Student: A lone arginine stands among the many leucines of the site on our target, the chaperone modulatory protein CbpM from Pseudomonadota.

The target sequence is: MITFESLHIAGLDEAELRTWIEASWVHTRGTKGAWQFDEVDVARIKLIHTLRHDLDIGEPAMPVVLSLLDQLYELRRNAARLNDALATLPPAARKAILERLEE

The starting design, a helical minibinder of 90 residues, is: SRAMRRKIRAAIGNRAGPDTTALIIETALGYIDKLLREQREQGHSLRELIGDLERLYRLLVREHGPDSIAALFVLAIIVQLRERLRQENS

Computed backbone of the complex, before any changes:
């Protein structure tokens, strides 16, 4: 767990981070002035900062884009699971399974 | 949606293996209605959303490569949104 003061993200101030927490874009533990973040929280804060300030994605778009990125996380997890499962199958069986997924 | 599946597959081409391509396509097709609901609820312009996602796509290509799951999923979403915009303008 780390505090806001330990985050070293250029251009990010406490007021902006507070709005993200209030909007539920990022999760935190603790209260104003004593927020604590784990590794996952810090990665999400860095992601949101990139989207807002490097890509100039506006506030109305942020819930939509973050929802899409959450779906991407699930896809990457499912792809890893699928690849692990398929790695034990003969090519013909793998092809049959993939065809069912495309129905 | 068969037509949409073909459009997405054409855009992805052979950049990923067939297993991964199928999963990306089905995930993108299954997610699009939720994405469009969220876009409408936030009052975000469809044209602006496409622009935002094109910038995200370019970042993901630069950071992870054009064959990455991340880049290809966002591409699959952009294809669907572009078609939706075309239909709304016709």
């Amino acid at each position: 767990m780390i505090t806001f003061e330990s985050l070293h993200i250029a251009g990010l101030d406490e007021a902006e981070l507070r709005t993200w927490i209030e909007a539920s874009w990022v999760h935190t533990r603790g209260t104003k002035g004593a927020w604590q973040f784990d590794e996952v929280d810090v990665a999400r804060i860095k992601l949101i900062h990139t989207l807002r300030h490097d890509l100039d994605i506006g506030e109305p778009a942020m819930p939509v884009v973050l929802s899409l990125l959450d779906q991407l996380y699930e896809l990457r997890r499912n792809a890893a699971r699928l690849n692990d499962a398929l790695a034990t199958l003969p090519p013909a069986a793998r092809k049959a399974i993939l065809e069912r997924l495309e129905e | 949606s068969r037509a949409m599946r073909r459009k997405i597959r054409a855009a992805i081409g052979n950049r990923a293996g067939p297993d991964t391509t199928a999963l990306i396509i089905e995930t993108a097709l299954g997610y699009i209605d939720k994405l469009l609901r969220e876009q409408r609820e936030q009052g975000h312009s469809l044209r602006e959303l496409i622009g935002d996602l094109e910038r995200l796509y370019r970042l993901l290509v630069r950071e992870h490569g054009p064959d990455s799951i991340a880049a290809l999923f966002v591409l699959a979403i952009i294809v669907q949104l572009r078609e939706r915009l075309r239909q709304e303008n016709s």

Tutor: The structures and binding effects we discuss are all predictions, not measurements. Every swap is in the binder, and each candidate is compared with the running best, initially that starting design.

Student: I77, in helix 4, rests against the target's L68. Should I77->N go into the affinity-maturation round?

Tutor: No; it is predicted to undermine binding. Asparagine still meets L68, and binder L56 picks up target L69, but a polar amide probably makes a poor partner for leucine. I77 stays.

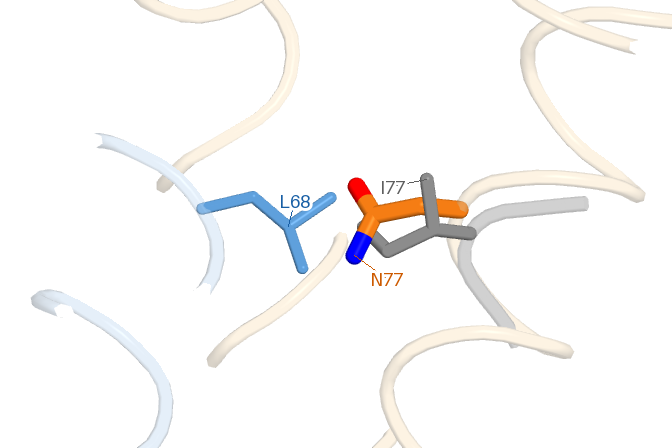
I77->N is shown beside target L68, with the old side chain gray, the new one orange and the target's residues blue. Each close-up shows one of several predicted models, with close polar atoms joined by dashes; the text counts only contacts that most of the models share.

Student: R5, in helix 1, only grazes target E103. Does the R5->Y candidate bind less or more avidly than the running best?

Tutor: Less avidly, by prediction. Tyrosine lies against target E102, but binder Q42 and L56 lose touch with target V64 and L55, respectively. Those losses may outweigh a gain at the edge.

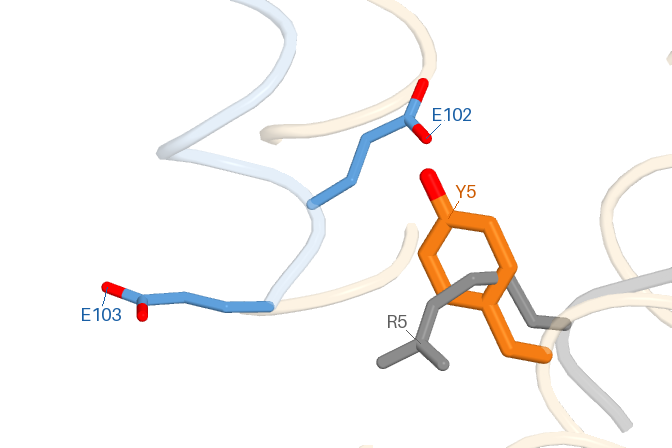
R5->Y is shown with target E102 and E103.

Student: L35, in helix 2, nestles against target V64 and L68. How does L35->F look for binding?

Tutor: Very poor; predicted binding deteriorates sharply. No reliable bound arrangement emerges, so I can't describe new contacts. Phenylalanine is hydrophobic too, which suggests the trouble is fitting a broad, rigid ring into this space.

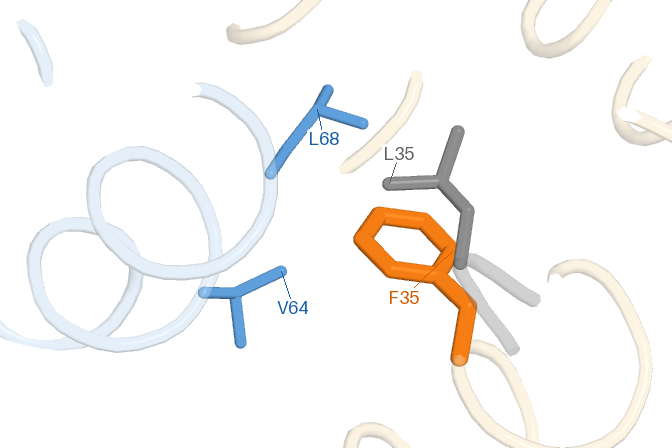
L35->F is shown with target V64 and L68.

Student: Its neighbour K34 just brushes target S67. Does K34->A sacrifice binding strength?

Tutor: Yes, computed strength is sacrificed, and the binder's placement becomes uncertain. So faint an original contact doesn't explain the loss.

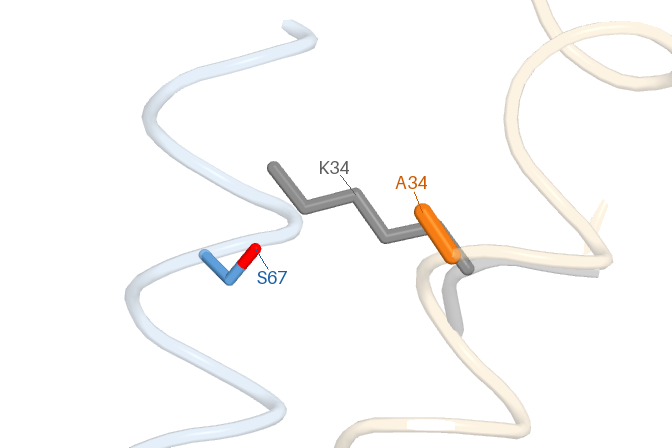
K34->A is shown with target S67.

Student: L59, in helix 3, leans on target L55. Tell me if L59->Y compromises binding.

Tutor: No, modelled binding is essentially intact. Tyrosine keeps that contact and reaches target T50. Binder H44 and D52 gain target P60 and A61, respectively, while binder Q42 loses target V64 and binder L56 loses target L55. The changes may cancel out, and L59 stays.

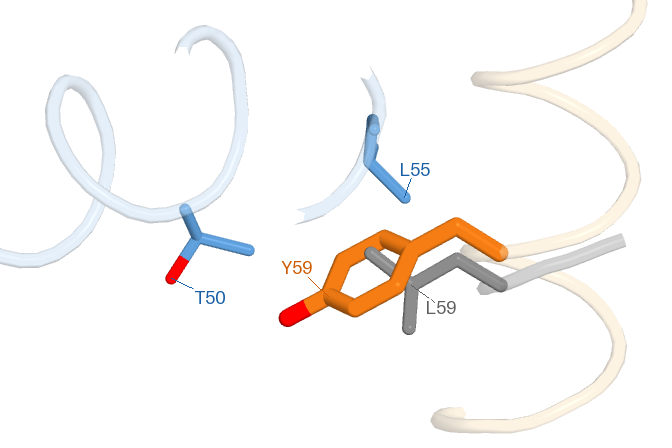
L59->Y is shown with target T50 and L55.

Student: The binder's R55, also in helix 3, hydrogen-bonds to the backbone of the target's L55. Characterise the effect of R55->F on binding.

Tutor: Strongly unfavourable: predicted binding suffers badly, with no dependable picture of the complex. A phenyl ring can't make that bond, and its greasy bulk may not suit the spot. This candidate alone can't separate those explanations.

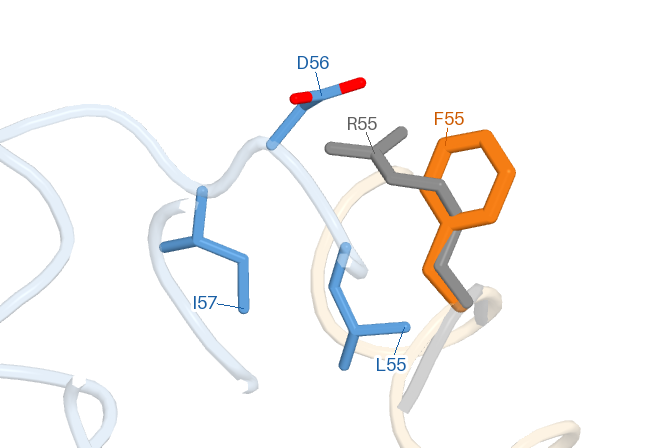
R55->F is laid onto the earlier design's pose, with target L55, D56 and I57.

Student: I69, in helix 4, sits against target L75 and R76. Should I69->Y go forward for affinity maturation?

Tutor: No; it is expected to undermine binding severely. The binder has no convincing placement, perhaps because the longer aromatic side chain can't fit where compact isoleucine does.

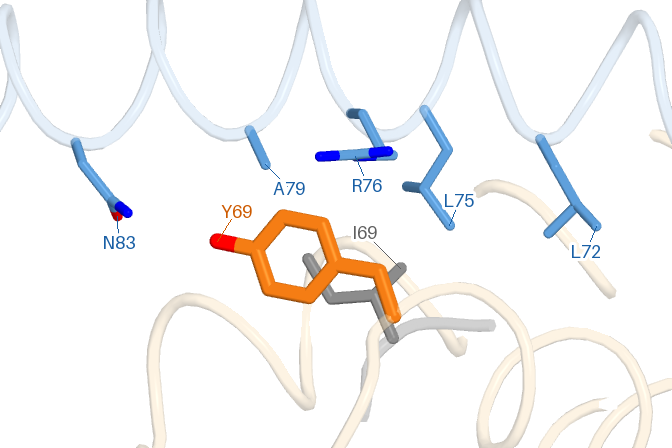
I69->Y is shown with target L72, L75, R76, A79 and N83.

Student: T27, in helix 2, touches target Q71 and L75. Does the T27->K candidate bind less or more avidly?

Tutor: Less avidly, the prediction says, and how it docks is unclear. A long, charged lysine may be hard to accommodate where a small threonine tucks against leucine.

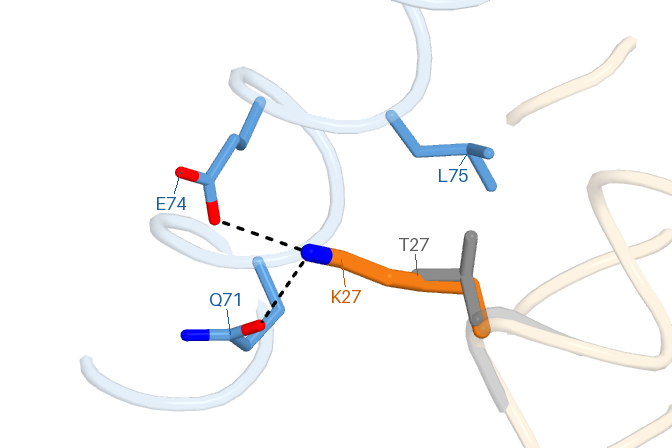
T27->K is shown with target Q71, E74 and L75.

Student: L56, in helix 3, presses against target L55. How does L56->V look?

Tutor: Poor; modelled binding deteriorates. Valine only skims target L51, L55, I57, V65 and L69, and binder L35 loses target L68. The shorter side chain apparently lacks the reach to fill this hydrophobic patch, so L56 stays.

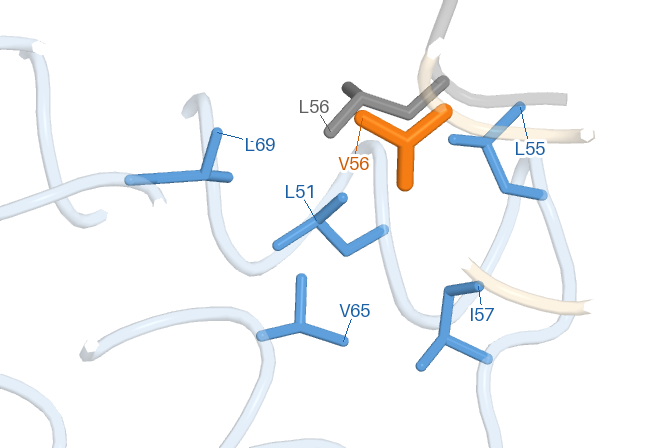
L56->V is shown with target L51, L55, I57, V65 and L69.

Student: A70, in helix 4, contacts target L72. Does A70->D sacrifice binding strength?

Tutor: No, predicted strength improves. Aspartate keeps the L72 contact and forms a salt bridge with target R76, that lone arginine. Adding a charge pair without giving up packing probably explains the gain. This candidate becomes the running best.

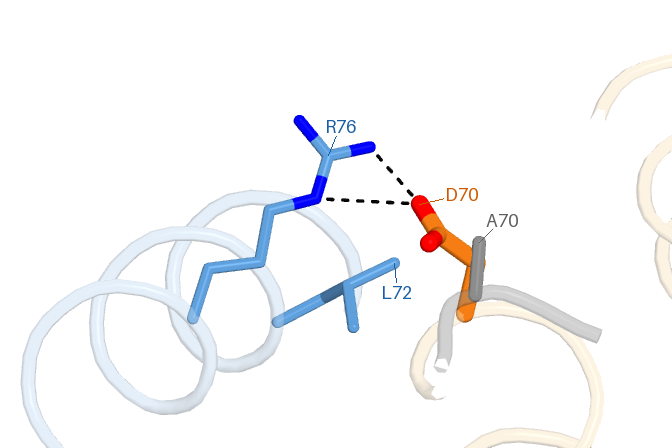
A70->D is shown with target L72 and R76.

Student: D19, early in helix 2, lies against target L86 and L98. Tell me if D19->A compromises binding.

Tutor: It doesn't; it is predicted to strengthen it. Alanine settles against target L82 instead, and binder T20 gains a hydrogen bond to target N83. Taking a charge away from leucines plausibly lowers the cost of shedding water. The running best now carries both A19 and D70.

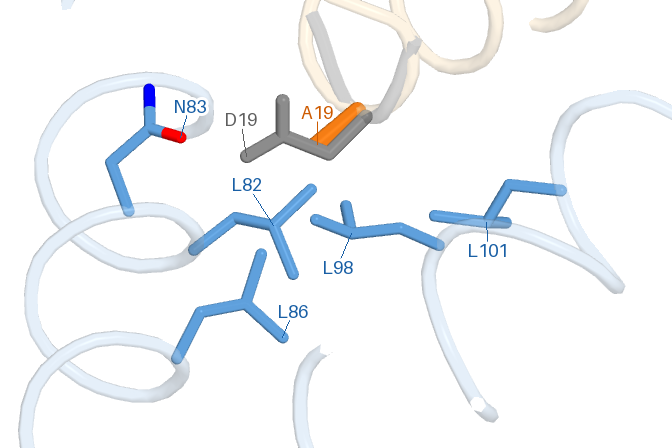
D19->A is shown with target L82, N83, L86, L98 and L101.

Student: L53, in helix 3, meets target L68. Characterise the effect of L53->I.

Tutor: Neutral: computed binding is about the same, although the binder shifts. Isoleucine touches target V64 and L68, as binder I32 now does, and binder G17 forms a backbone-to-backbone hydrogen bond with target L101. Meanwhile binder P18, A19 and T20 let go of target L98, L82 and N83. It looks like an even trade, and L53 stays.

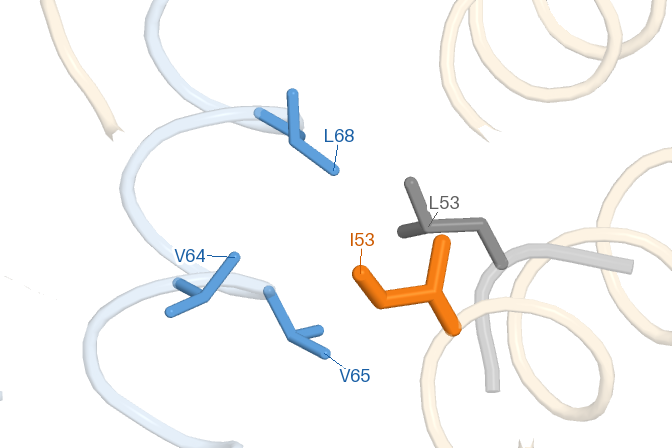
L53->I is shown with target V64, V65 and L68.

Student: E38, in helix 2, hydrogen-bonds to target S67. Should E38->A go into the affinity-maturation round?

Tutor: Optional; predicted binding seems unaffected. Alanine loses that bond and scarcely reaches target V64, and the bond from binder T20 to target N83 also disappears. Water may satisfy these polar groups about equally well. The running best keeps E38.

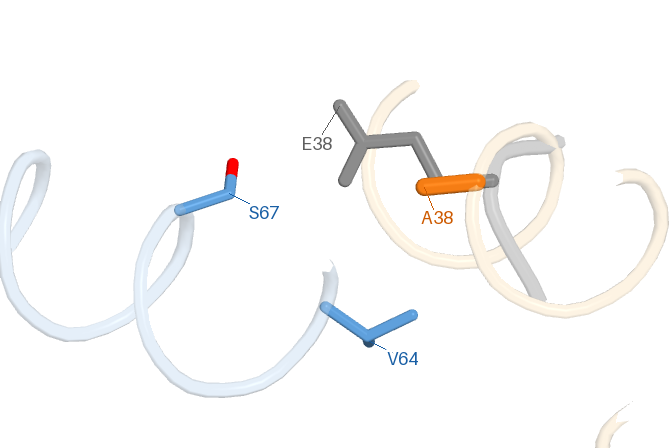
E38->A is shown with target V64 and S67.

Student: In the running best, A22 of helix 2 rests on target L101. Does the A22->S candidate bind less or more avidly?

Tutor: About equally avidly, as modelled. Serine keeps the L101 contact, probably because it is nearly as small, and its hydroxyl brings no evident benefit. A22 stays.

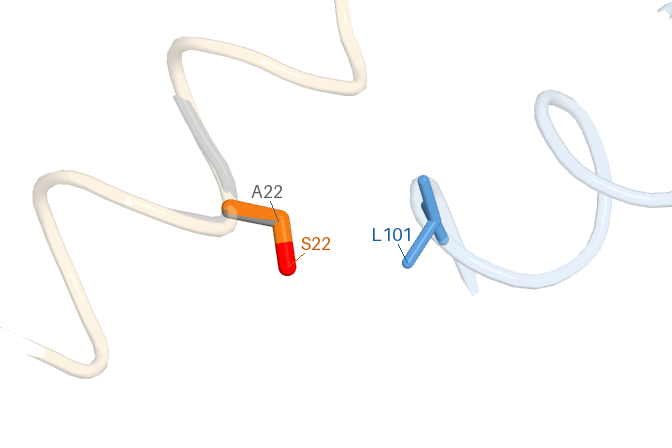
A22->S is shown with target L101.

Student: How does A22->G look, removing the methyl group that meets target L101?

Tutor: Unremarkable, with predicted binding essentially unchanged. Glycine makes no lasting contact with the target. Taken with serine, that suggests this contact contributes little. Again A22 stays.

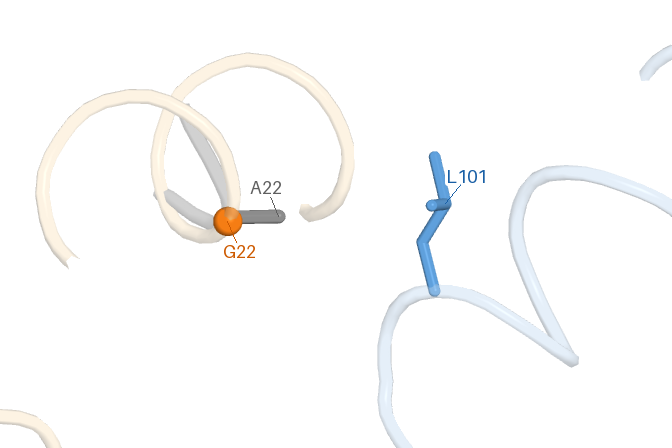
A22->G is shown with target L101.

Student: Back in helix 4, D70 touches target L72 and pairs with target R76. Does D70->F sacrifice binding strength?

Tutor: Yes, predicted strength is sacrificed. The ring lies against target L72, Y73 and R76, but the salt bridge is gone. Binder L56 and V74 gain target L69 and L72, while binder P18 loses target L98. Since aspartate outperforms both alanine and phenylalanine, charge seems to matter more here than extra packing. D70 stays.

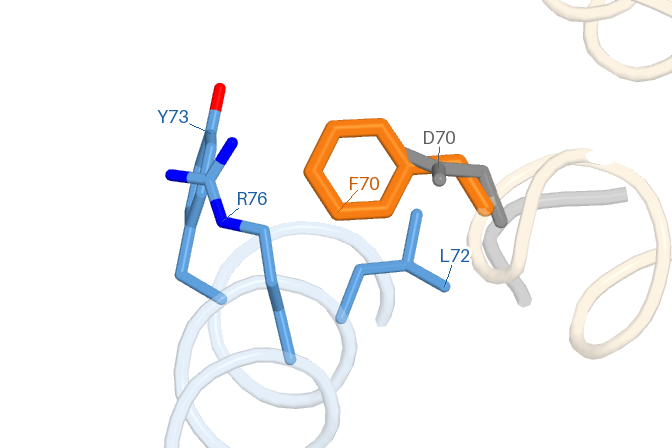
D70->F is shown with target L72, Y73 and R76.

Student: H44, in the loop between helices 2 and 3, touches target A61. Tell me if H44->V compromises binding.

Tutor: It doesn't; computed binding strengthens. Valine covers target P60 as well as A61, and binder L56 gains target L69. A compact nonpolar side chain probably suits proline and alanine better than polar histidine does. V44 joins A19 and D70 in the running best.

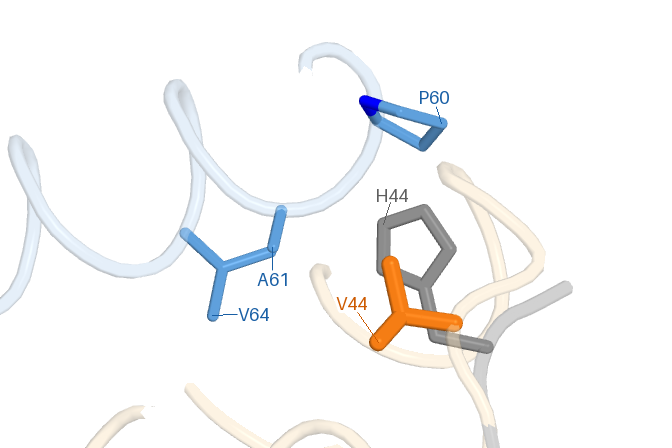
H44->V is shown with target P60, A61 and V64.

Student: Binder R55 still hydrogen-bonds to the backbone of target L55. Characterise the effect of R55->N.

Tutor: Neutral: expected binding is practically unaltered. Asparagine drops the bond and only grazes that leucine, so the bond looks dispensable. Phenylalanine's large penalty therefore more likely reflects its shape or hydrophobicity. The running best keeps R55.

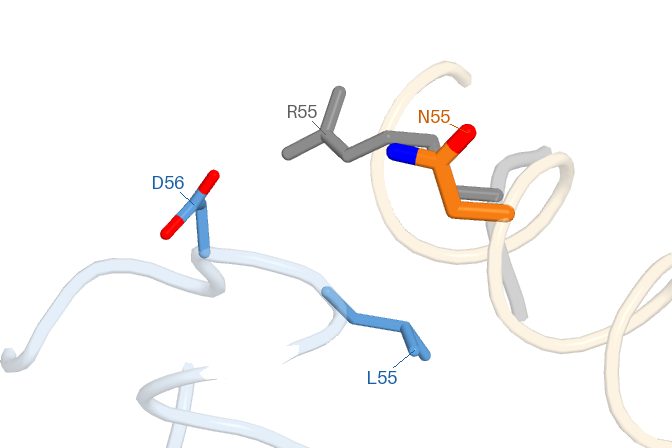
R55->N is shown with target L55 and D56.

Student: L49, in helix 3, sits against target V64. Should L49->Q go forward for affinity maturation?

Tutor: No; it is predicted to undermine binding greatly, leaving no trustworthy bound structure. A polar amide probably disrupts the hydrophobic packing around that valine. L49 stays.

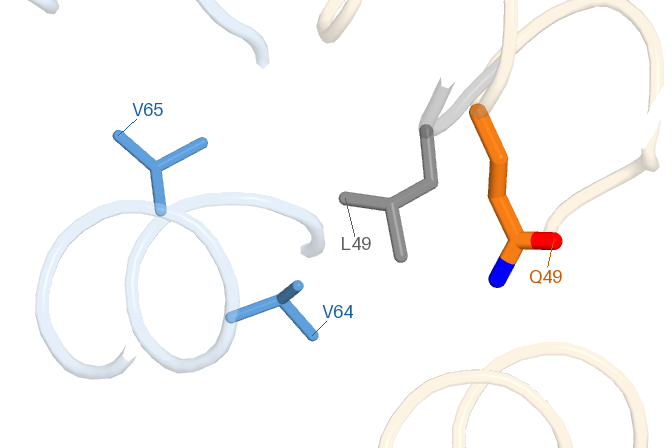
L49->Q is shown with target V64 and V65.

Student: Which candidate is best overall?

Tutor: The one combining A70->D, D19->A and H44->V, which is predicted to bind far better than the starting design.

Its sequence is: SRAMRRKIRAAIGNRAGPATTALIIETALGYIDKLLREQREQGVSLRELIGDLERLYRLLVREHGPDSIDALFVLAIIVQLRERLRQENS

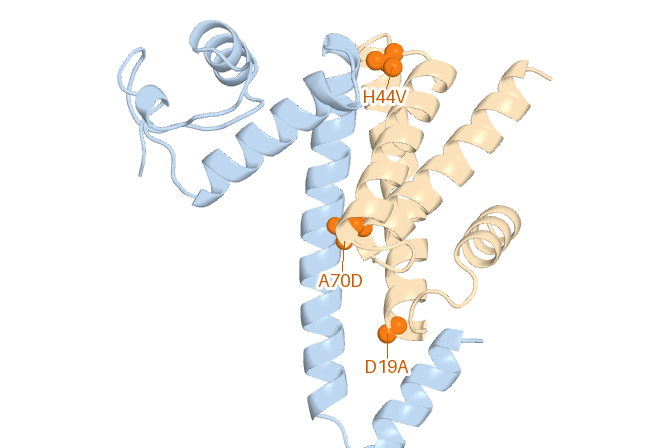
The whole final complex is shown with the target pale blue, the binder pale orange and the side chains that differ from the start as orange spheres.

Student: So what does this target want from a binder?

Tutor: The predictions favour closely fitted hydrophobic side chains along its leucine-rich helices. Binder L35 and L49 meet target V64, binder I77 meets target L68, binder L56 reaches target L55 and L69, and binder I69 and the small T27 meet target L75. Binder Y31 hydrogen-bonds to target S67, and binder F73 spans target L68, Q71, L72 and L75, though no swap tests either aromatic.

Around that core, they favour an acidic side chain at binder position 70 facing target R76, a small uncharged one at 19, and a compact nonpolar one at 44. Binder positions 22, 38, 53 and 59 tolerate the swaps tried, and 55 accepts either arginine or asparagine.

They argue against aromatic rings at binder positions 5, 35, 55, 69 and 70, polar amides at 49 and 77, lysine at 27, and trimming K34 to alanine or L56 to valine. Matching shape and charge appears to count for more than simply touching more of the target.